# Editing a nanobody against a STAS domain-containing protein

The site on this STAS domain-containing protein posed a mixed chemical problem. It presented a strand with backbone groups available for hydrogen bonding, nonpolar side chains between that strand and the neighbouring helices, and a border of arginines and acidic residues.

Target sequence: MSSGAPAGHPHVDTSQPLVMSLPAGPTREEVARLCAELAAAPPGEVRCRIDPHADGLAAVDALARLALAARRRGHRLTFHGAGPGLTALLRLTGLDEVL

Starting nanobody: EVQLLESGGGEVQPGGSLRLSCAASGFTFSDYLMSWYRQAPGKQREWVSTIKIGGRTNYAESVKGRFTISRDNAKNTLYLQMSSLRAEDTAVYYCAAGNLFAVGVTELRESDMDYWGQGTLVTVKP

A model of the two together, with the target as the first chain:
């Protein structure tokens, strides 16, 4: 059970972040399209929801590419929902420190 | 059931020190970015500090050099060592957890956090 944010802001938020999703087993073409979306969007907040089954080197590469694209464009990018395998791999490779 | 339980709050004189703890259960602690927030009476909750999954830390300018965030993944516990306390540090301090990695972000928004504690009161006497 998760609790919502305690401060709760009762407002209509039209400045909501750009939301994108990283699928399990992402292809290089899918990642390229997401990176292009980042490059095209005005700098701002981006939330990337990671499929809980995303794992392995393809997912690591995808996160690294997305992180680089976000930095180049000046986005504030957050990745959410990484499973334990991917989290461990990111920590092992040191990418959690660079991302 | 997820729980974040803060402790260590209390009354302290200006210039004093306190150490806050946040005991976590119900989730894989080491997979979560952890943050401290605080809310002074009559004010909006504000970000204080974050420790990322890899151990990198960030601080609000108002506390930099005085507060130290740390974590012990083996004990599922987050800490905030506060020193050189000032009257403006009087607030309820909240522990928060989020399953995220952040790029280009120093201060985390409340909406990025998945779980919140109930808070522990810190009072710095006038």
């Amino acid at each position: 059970m998760s609790s919502g944010a305690p401060a709760g802001h009762p407002h209509v938020d039209t400045s909501q972040p750009l939301v994108m999703s990283l699928p399990a087993g992402p292809t290089r073409e899918e990642v390229a399209r997401l990176c292009a979306e980042l490059a095209a969007a005005p700098p701002g907040e981006v939330r990337c929801r990671i499929d809980p089954h995303a794992d392995g080197l393809a997912a690591v590469d995808a996160l690294a590419r997305l992180a680089l694209a976000a930095r180049r464009r000046g986005h504030r990018l957050t990745f959410h929902g990484a499973g334990p395998g991917l989290t461990a791999l990111l920590r092992l490779t040191g990418l959690d420190e660079v991302l | 059931e997820v729980q974040l339980l803060e402790s260590g709050g209390g009354e302290v004189q200006p210039g004093g020190s306190l150490r806050l703890s946040c005991a976590a259960s119900g989730f894989t602690f080491s997979d979560y970015l952890m943050s401290w927030y605080r809310q002074a009476p009559g004010k909006q909750r504000e970000w204080v500090s974050t420790i990322k999954i890899g151990g990198r830390t960030n601080y609000a300018e108002s506390v930099k050099g005085r507060f130290t965030i740390s974590r012990d993944n083996a004990k599922n516990t987050l800490y905030l060592q506060m020193s050189s306390l000032r009257a403006e540090d009087t607030a309820v301090y909240y522990c928060a957890a989020g399953n995220l990695f952040a790029v280009g972000v120093t201060e985390l928004r409340e909406s990025d956090m998945d779980y919140w504690g109930q808070g522990t009161l810190v009072t710095v006497k006038p």

No assay was run, and every structure and effect on binding was a model's prediction. Residues are numbered sequentially along each chain, not by an antibody scheme, and belong to the binder unless assigned to the target.

(1) The Asp31Ser, Gly54Phe design was predicted to be affinity-enhancing. In CDR1, Ser31 gave up the salt bridge from Asp31 to target Arg91 and only grazed the surface. In CDR2, Phe54 lay against target Leu90, Arg91 and Asp96, where glycine had made little contact. The added burial may have outweighed the lost charge pair, although neither edit was tested alone. This design became the parent sequence.

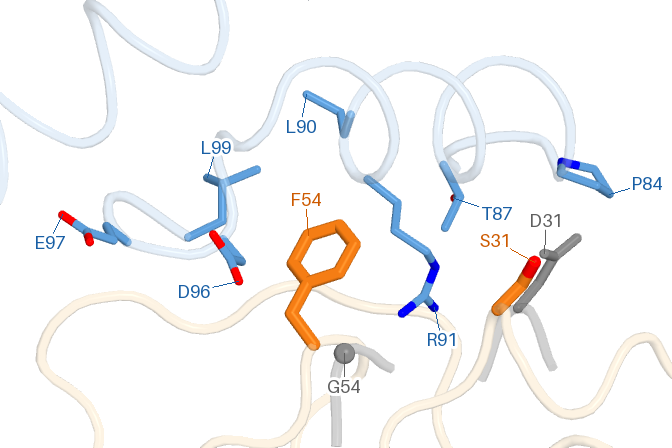
Gly54Phe and Asp31Ser are shown with target Thr87, Leu90, Arg91 and Asp96, with old side chains gray, new ones orange and target residues blue. These views use one predicted model apiece and draw its polar contacts as dashes; the text goes by what most predictions agree on, which may be fewer bonds.

(2) Swapping in Phe54Tyr and Glu107Thr gave a weaker predicted binder, and the parent sequence was kept. The pose shifted, and Tyr54 met target Thr87 and Arg91 but left target Leu90 and Asp96. Position 107 only brushed target Arg76 in either form. The added hydroxyl may have suited the leucine surface poorly, but the edits were not separated.

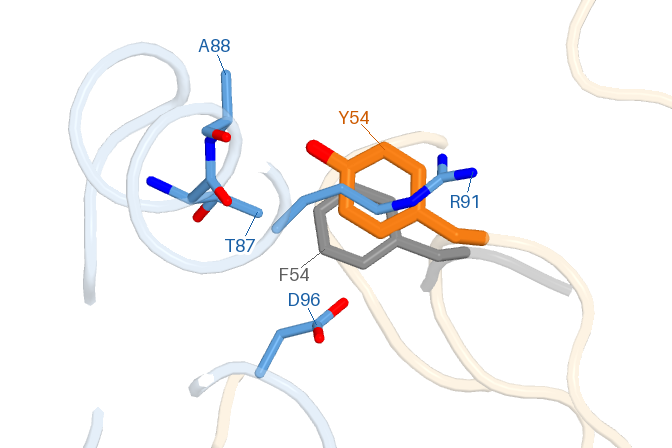
Phe54Tyr is shown near target Thr87, Arg91 and Asp96, with the old binder overlaid on the new pose.

(3) The binder bearing Ala102Leu was predicted to engage the target less tightly than the parent sequence and was dropped. This CDR3 alanine had only skimmed target Leu77 and Thr78, and leucine found no firm contact either. The pose moved and Val103 lost target Arg71, suggesting that the extra bulk displaced the loop in this background.

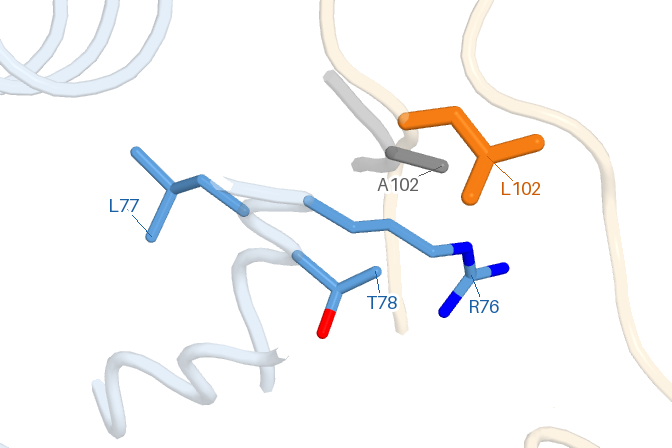
Ala102Leu is shown beside target Arg76, Leu77 and Thr78.

(4) For Arg56Tyr with Leu100Met, the computed verdict was a greatly impaired binder, and neither edit was kept. Arg56 in CDR2 had hydrogen-bonded to the backbone of target Asp96 and Glu97, despite lying near the like charge of target Arg71. Tyr56 merely rested against target Glu97. Because Met100 preserved leucine's contacts with target Thr78 and His80, the lost hydrogen bonds seemed the likelier cause.

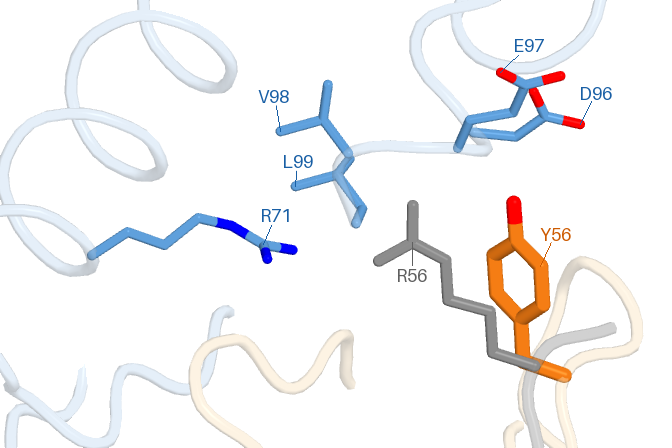
Arg56Tyr is shown with target Arg71, Asp96 and Glu97.

(5) The Arg56Ser, Val103Ala design was predicted to be strongly affinity-lowering and was discarded. Ser56 made no lasting contact in place of arginine's hydrogen bonds. Ala103 kept the backbone pairing with target Leu77 but lost valine's contacts with target Ala67, Arg71 and Phe79. Either truncation could have been costly.

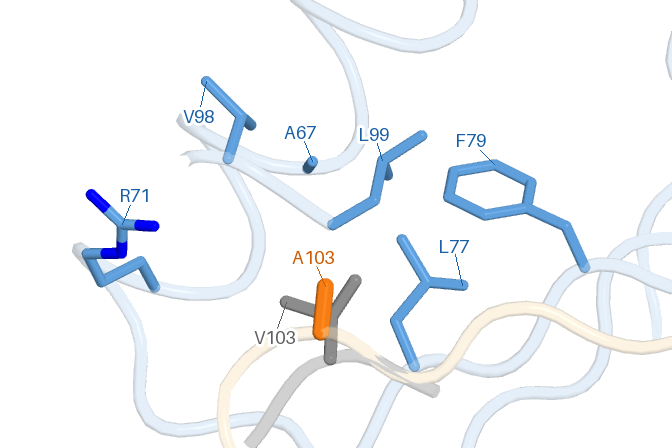
Val103Ala is shown among target Ala67, Arg71, Leu77 and Phe79.

(6) Introducing Ser31Phe and Ala102Leu left a much weaker predicted binder, so the parent sequence stood. Phe31 settled against target Pro84, which serine had only grazed, while Leu102 remained marginal. As in design 3, the pose shifted, Arg56 lost its bond to target Asp96, and Val103 left target Arg71. The new aromatic contact apparently offered no compensation.

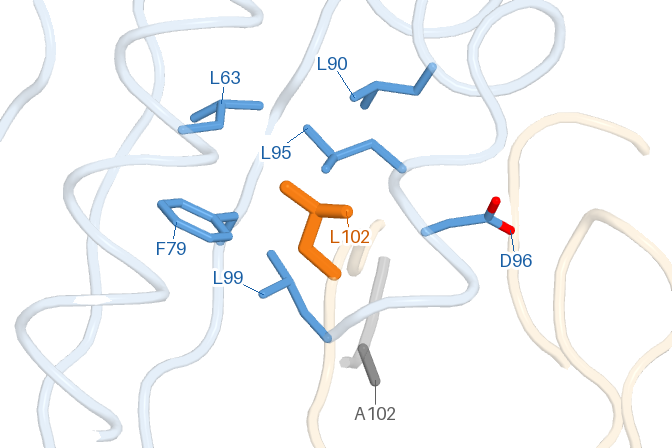
Ala102Leu is shown with target Leu63, Phe79, Leu90 and Leu99, with the old binder overlaid on the new pose.

(7) With Asn99Thr, the binder was predicted to hold the target far less tightly than the parent sequence, and the edit was rejected. Asn99 in CDR3 had hydrogen-bonded to the backbone of target Ala82, whereas threonine only brushed target Phe79 and His80. The shorter, branched side chain probably could not reproduce the amide's reach and geometry.

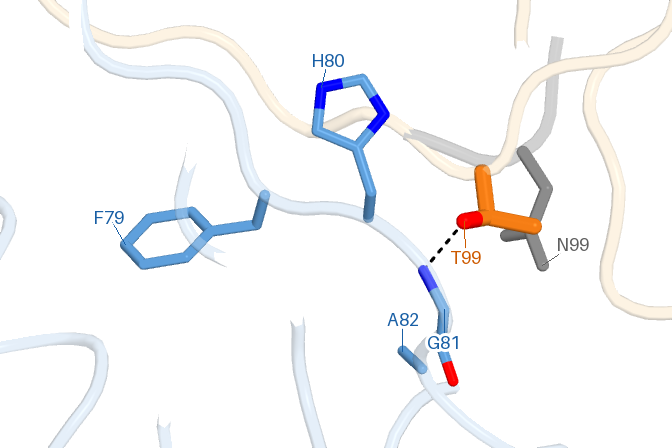
Asn99Thr is shown beside target Phe79, His80, Gly81 and Ala82.

(8) For Gly104Asn, the computed verdict was an improved binder. Glycine had made only glancing contacts, whereas Asn104 lay against target Arg71 and hydrogen-bonded to the backbone of target His75. This extra CDR3 anchor probably explained the gain, even though Arg56 lost its bond to target Asp96. The edit joined the parent sequence.

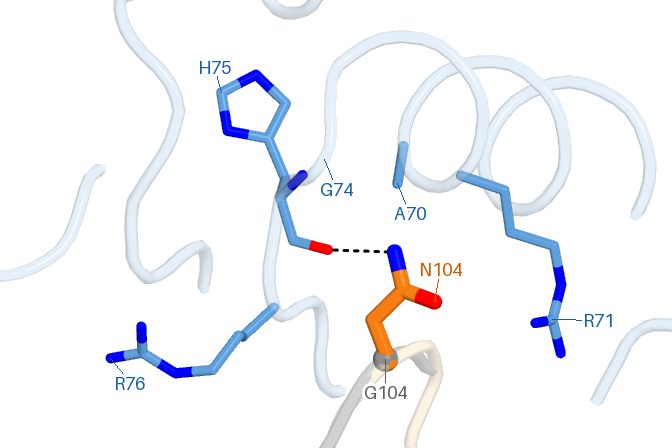
Gly104Asn is shown with target Arg71, His75 and Arg76.

(9) The Asn99Thr, Asn104Trp design was predicted to lower affinity sharply and was set aside. Thr99 touched target His80 but lost the hydrogen bonds to target Gly81 and Ala82. Trp104 stayed against target Arg71 without bonding to target His75. The pose shifted, consistent with the loss of polar anchors at both ends of this CDR3 segment.

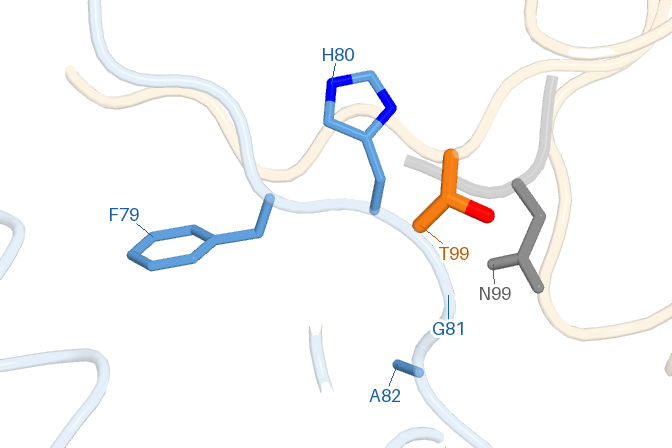
Asn99Thr is shown against the target segment from Phe79 to Ala82.

(10) Swapping in Asn99His and Leu100Thr produced a far weaker predicted binder, which was not retained. The edits replaced the asparagine bonded to target Gly81 and Ala82 and the leucine covering target Thr78 and His80. The new complex could not be modelled reliably, so its contacts offered no explanation.

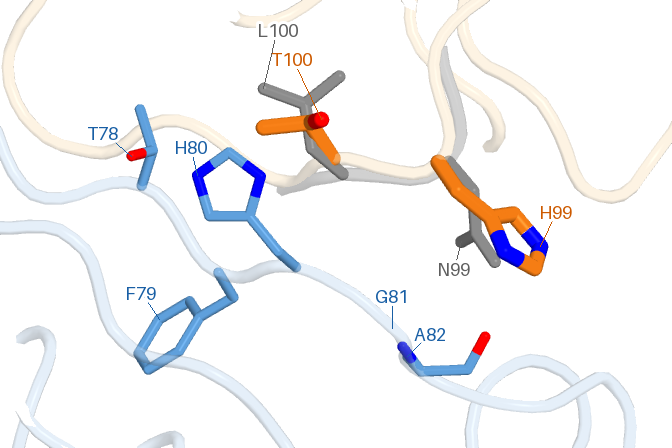
Asn99His and Leu100Thr are shown with target Thr78, His80, Gly81 and Ala82.

(11) The binder bearing Phe54Gly and Phe101Leu was predicted to engage the target more tightly than the parent sequence, which it replaced. Leu101 in CDR3 preserved the backbone pairing with target Phe79 and the nonpolar contacts with target Phe79, Leu90 and Leu99. Restoring Gly54 removed that ring's contacts, but Ile53 now reached target Thr87 and Asp96, and Ser31 hydrogen-bonded to target Thr87. Reduced bulk may have let CDR1 and CDR2 settle closer, although neither edit could be credited alone.

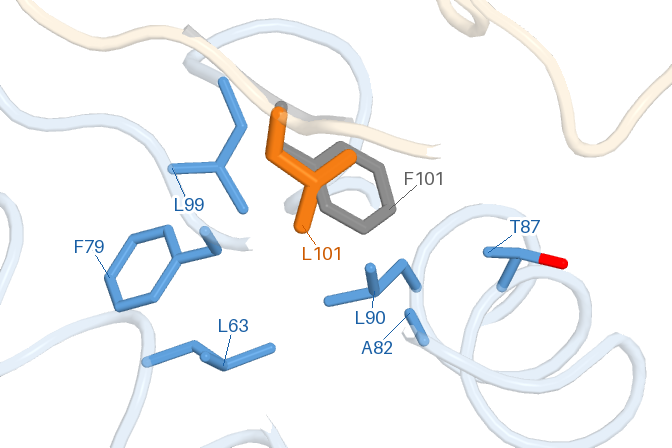
Phe101Leu is shown among target Phe79, Leu90 and Leu99.

(12) Ser30Asp with Leu101Phe was computed to be an impaired binder and was dropped. Asp30 lost the backbone hydrogen bond to target Arg91 and formed no salt bridge in return. Phe101 kept leucine's contacts and added target Asp96, but CDR1 lost its hold on target Pro84 and Thr87. Either the new charge or the larger ring might have unseated that loop.

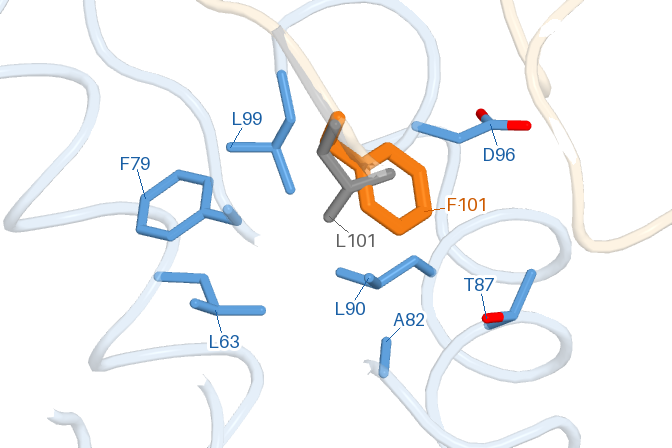
Leu101Phe is shown with target Phe79, Leu90, Asp96 and Leu99.

(13) The Asn104Asp, Arg109Ser design was predicted to be strongly affinity-lowering, leaving the parent sequence unchanged. Asp104 formed a salt bridge with target Arg71 but lost the bond to target His75, plausibly because a carboxylate cannot donate a hydrogen bond to a backbone carbonyl. Val103 also left target Arg71, and Ser109 gave up arginine's salt bridge with target Glu45.

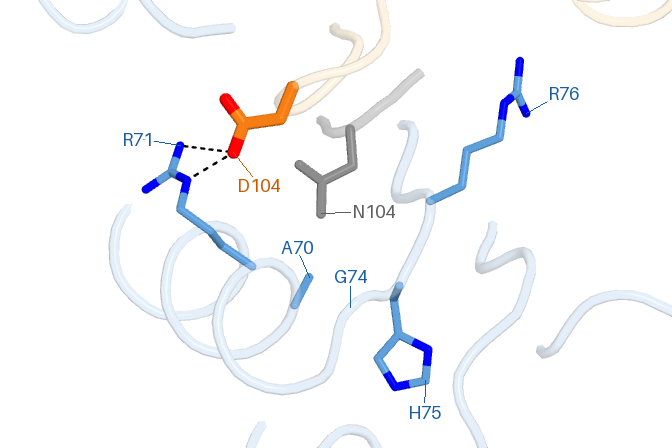
Asn104Asp is shown near target Arg71, Gly74 and His75.

(14) Introducing Asn99Asp and Ala102Gly made a much weaker predicted binder, and both edits were discarded. Asp99 exchanged the bonds to target Gly81 and Ala82 for a backbone bond to target His80, while position 102 remained peripheral. The pose shifted and CDR1 lost hydrogen bonds. Removal of the amide donor was a plausible cause, although glycine may also have loosened the loop.

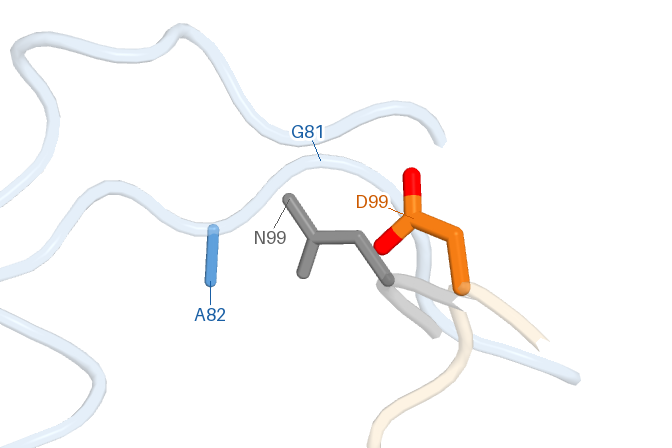
Asn99Asp is shown beside target Gly81 and Ala82.

(15) With Asn104Tyr, the binder was predicted to engage the target far less tightly than the parent sequence, so asparagine stayed. Tyrosine still lay against target Arg71, but the bond to target His75 disappeared, as did the contact between Val103 and target Arg71. New CDR2 contacts did not compensate, suggesting that a compact amide mattered more here than aromatic surface.

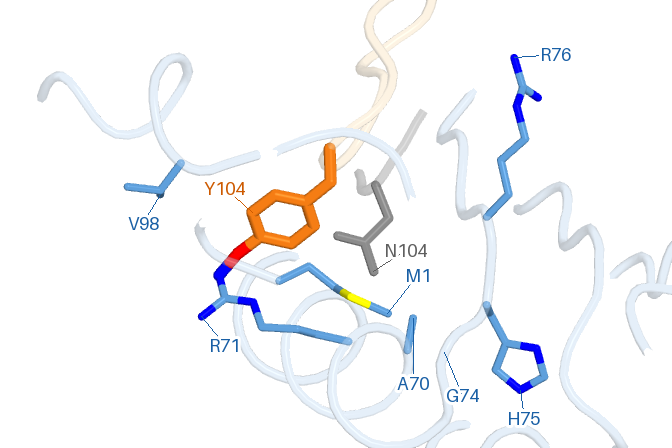
Asn104Tyr is shown with target Ala70, Arg71 and His75.

(16) For Ala102Phe with Asn104Tyr, the computed verdict was a severely impaired binder, which was not carried forward. Phe102 made firmer contact with target Thr78 than alanine had, but Tyr104 again lacked the bond to target His75, and Leu101 lost target Leu99. Because Asn104Tyr had been so damaging alone, the effect of Phe102 remained unclear.

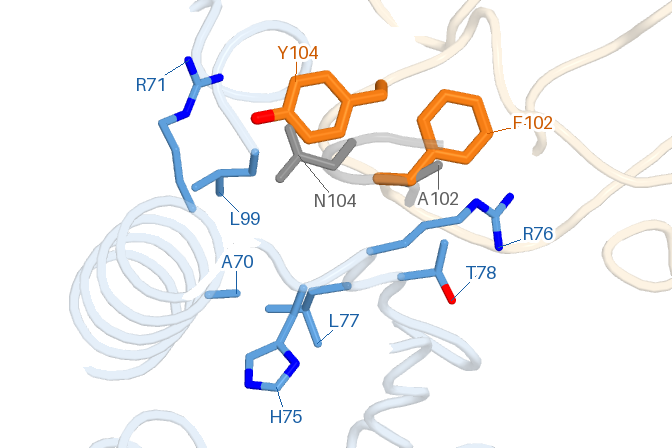
Ala102Phe and Asn104Tyr are shown with target Arg71, His75, Thr78 and Leu99.

(17) The Arg109Gly design was predicted to be affinity-preserving, and the parent sequence was retained. Glycine abolished the CDR3 salt bridge with target Glu45 and made no stable contact of its own. That charge pair therefore appeared dispensable, which pointed to Asn104Asp as the likelier source of the loss in design 13.

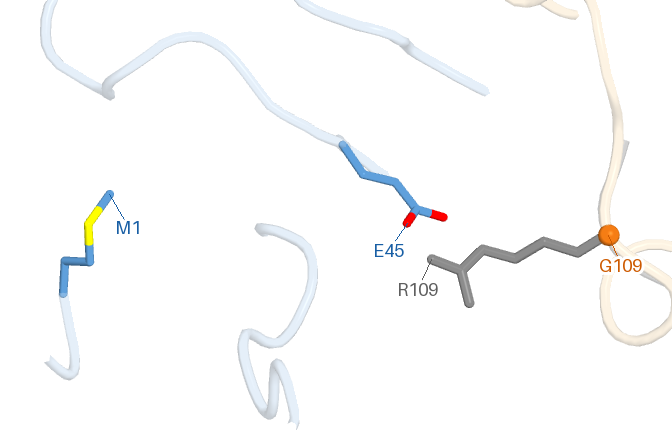
Arg109Gly is shown with target Met1 and Glu45.

(18) Swapping in Leu100Val and Ala102Leu left predicted binding about equally good, and the edits were not adopted. Val100 maintained the contacts with target Thr78 and His80, while Leu102, like alanine, only skimmed the surface. Contacts gained elsewhere, including Ile53 with target Arg91, may have offset any cost. The contrast with design 3 could have reflected either Val100 or the changed parent sequence.

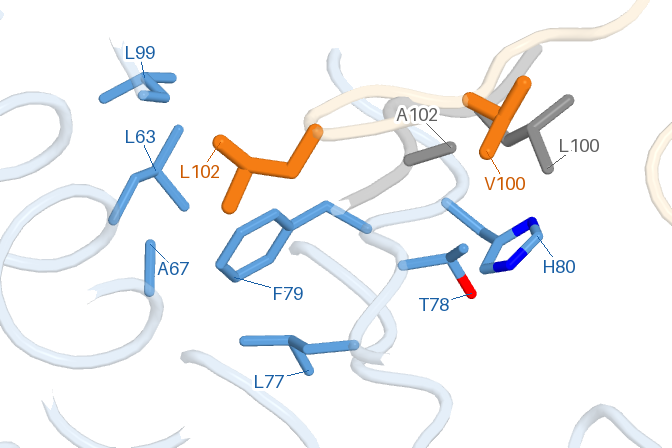
Leu100Val and Ala102Leu are shown with target Leu77, Thr78, His80 and Leu99.

Design 11 was the best overall and was predicted to bind far better than the starting nanobody, with a confidently modelled interface. It carried Asp31Ser, Phe101Leu and Gly104Asn, with position 54 returned to glycine.

Final sequence: EVQLLESGGGEVQPGGSLRLSCAASGFTFSSYLMSWYRQAPGKQREWVSTIKIGGRTNYAESVKGRFTISRDNAKNTLYLQMSSLRAEDTAVYYCAAGNLLAVNVTELRESDMDYWGQGTLVTVKP

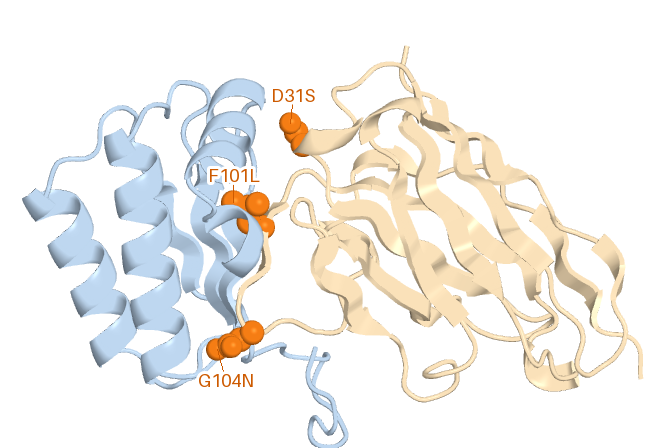
The final complex is shown with the target pale blue, the binder pale orange and the side chains that differ from the start as orange spheres.

The predictions favoured a CDR3 that paired its backbone with target Leu77, Phe79 and Gly81 and carried an asparagine at each end of that segment. Asn99 bonded to the backbone of target Ala82, and Asn104 to that of target His75. Every design that replaced either asparagine fared far worse, even when a salt bridge was gained. Between these anchors, moderate aliphatic side chains were favoured: leucine or valine at 100 over target Thr78 and His80, Leu101 against target Phe79, Leu90 and Leu99, and Val103 against target Ala67, Arg71 and Leu77. Alanine sufficed at 102, where no design with added bulk improved.

Outside CDR3, the predictions favoured small polar residues at 30 and 31 beside target Arg91 and Thr87, Ile53 against target Thr87 and Asp96, and Arg56 reaching the backbone of target Glu97. These preferences rested on paired edits or, for Ile53, on the structure alone. The outlying Arg109 salt bridge mattered little. The main change to avoid was trading hydrogen bonds to the target's backbone for aromatic bulk or complementary charge.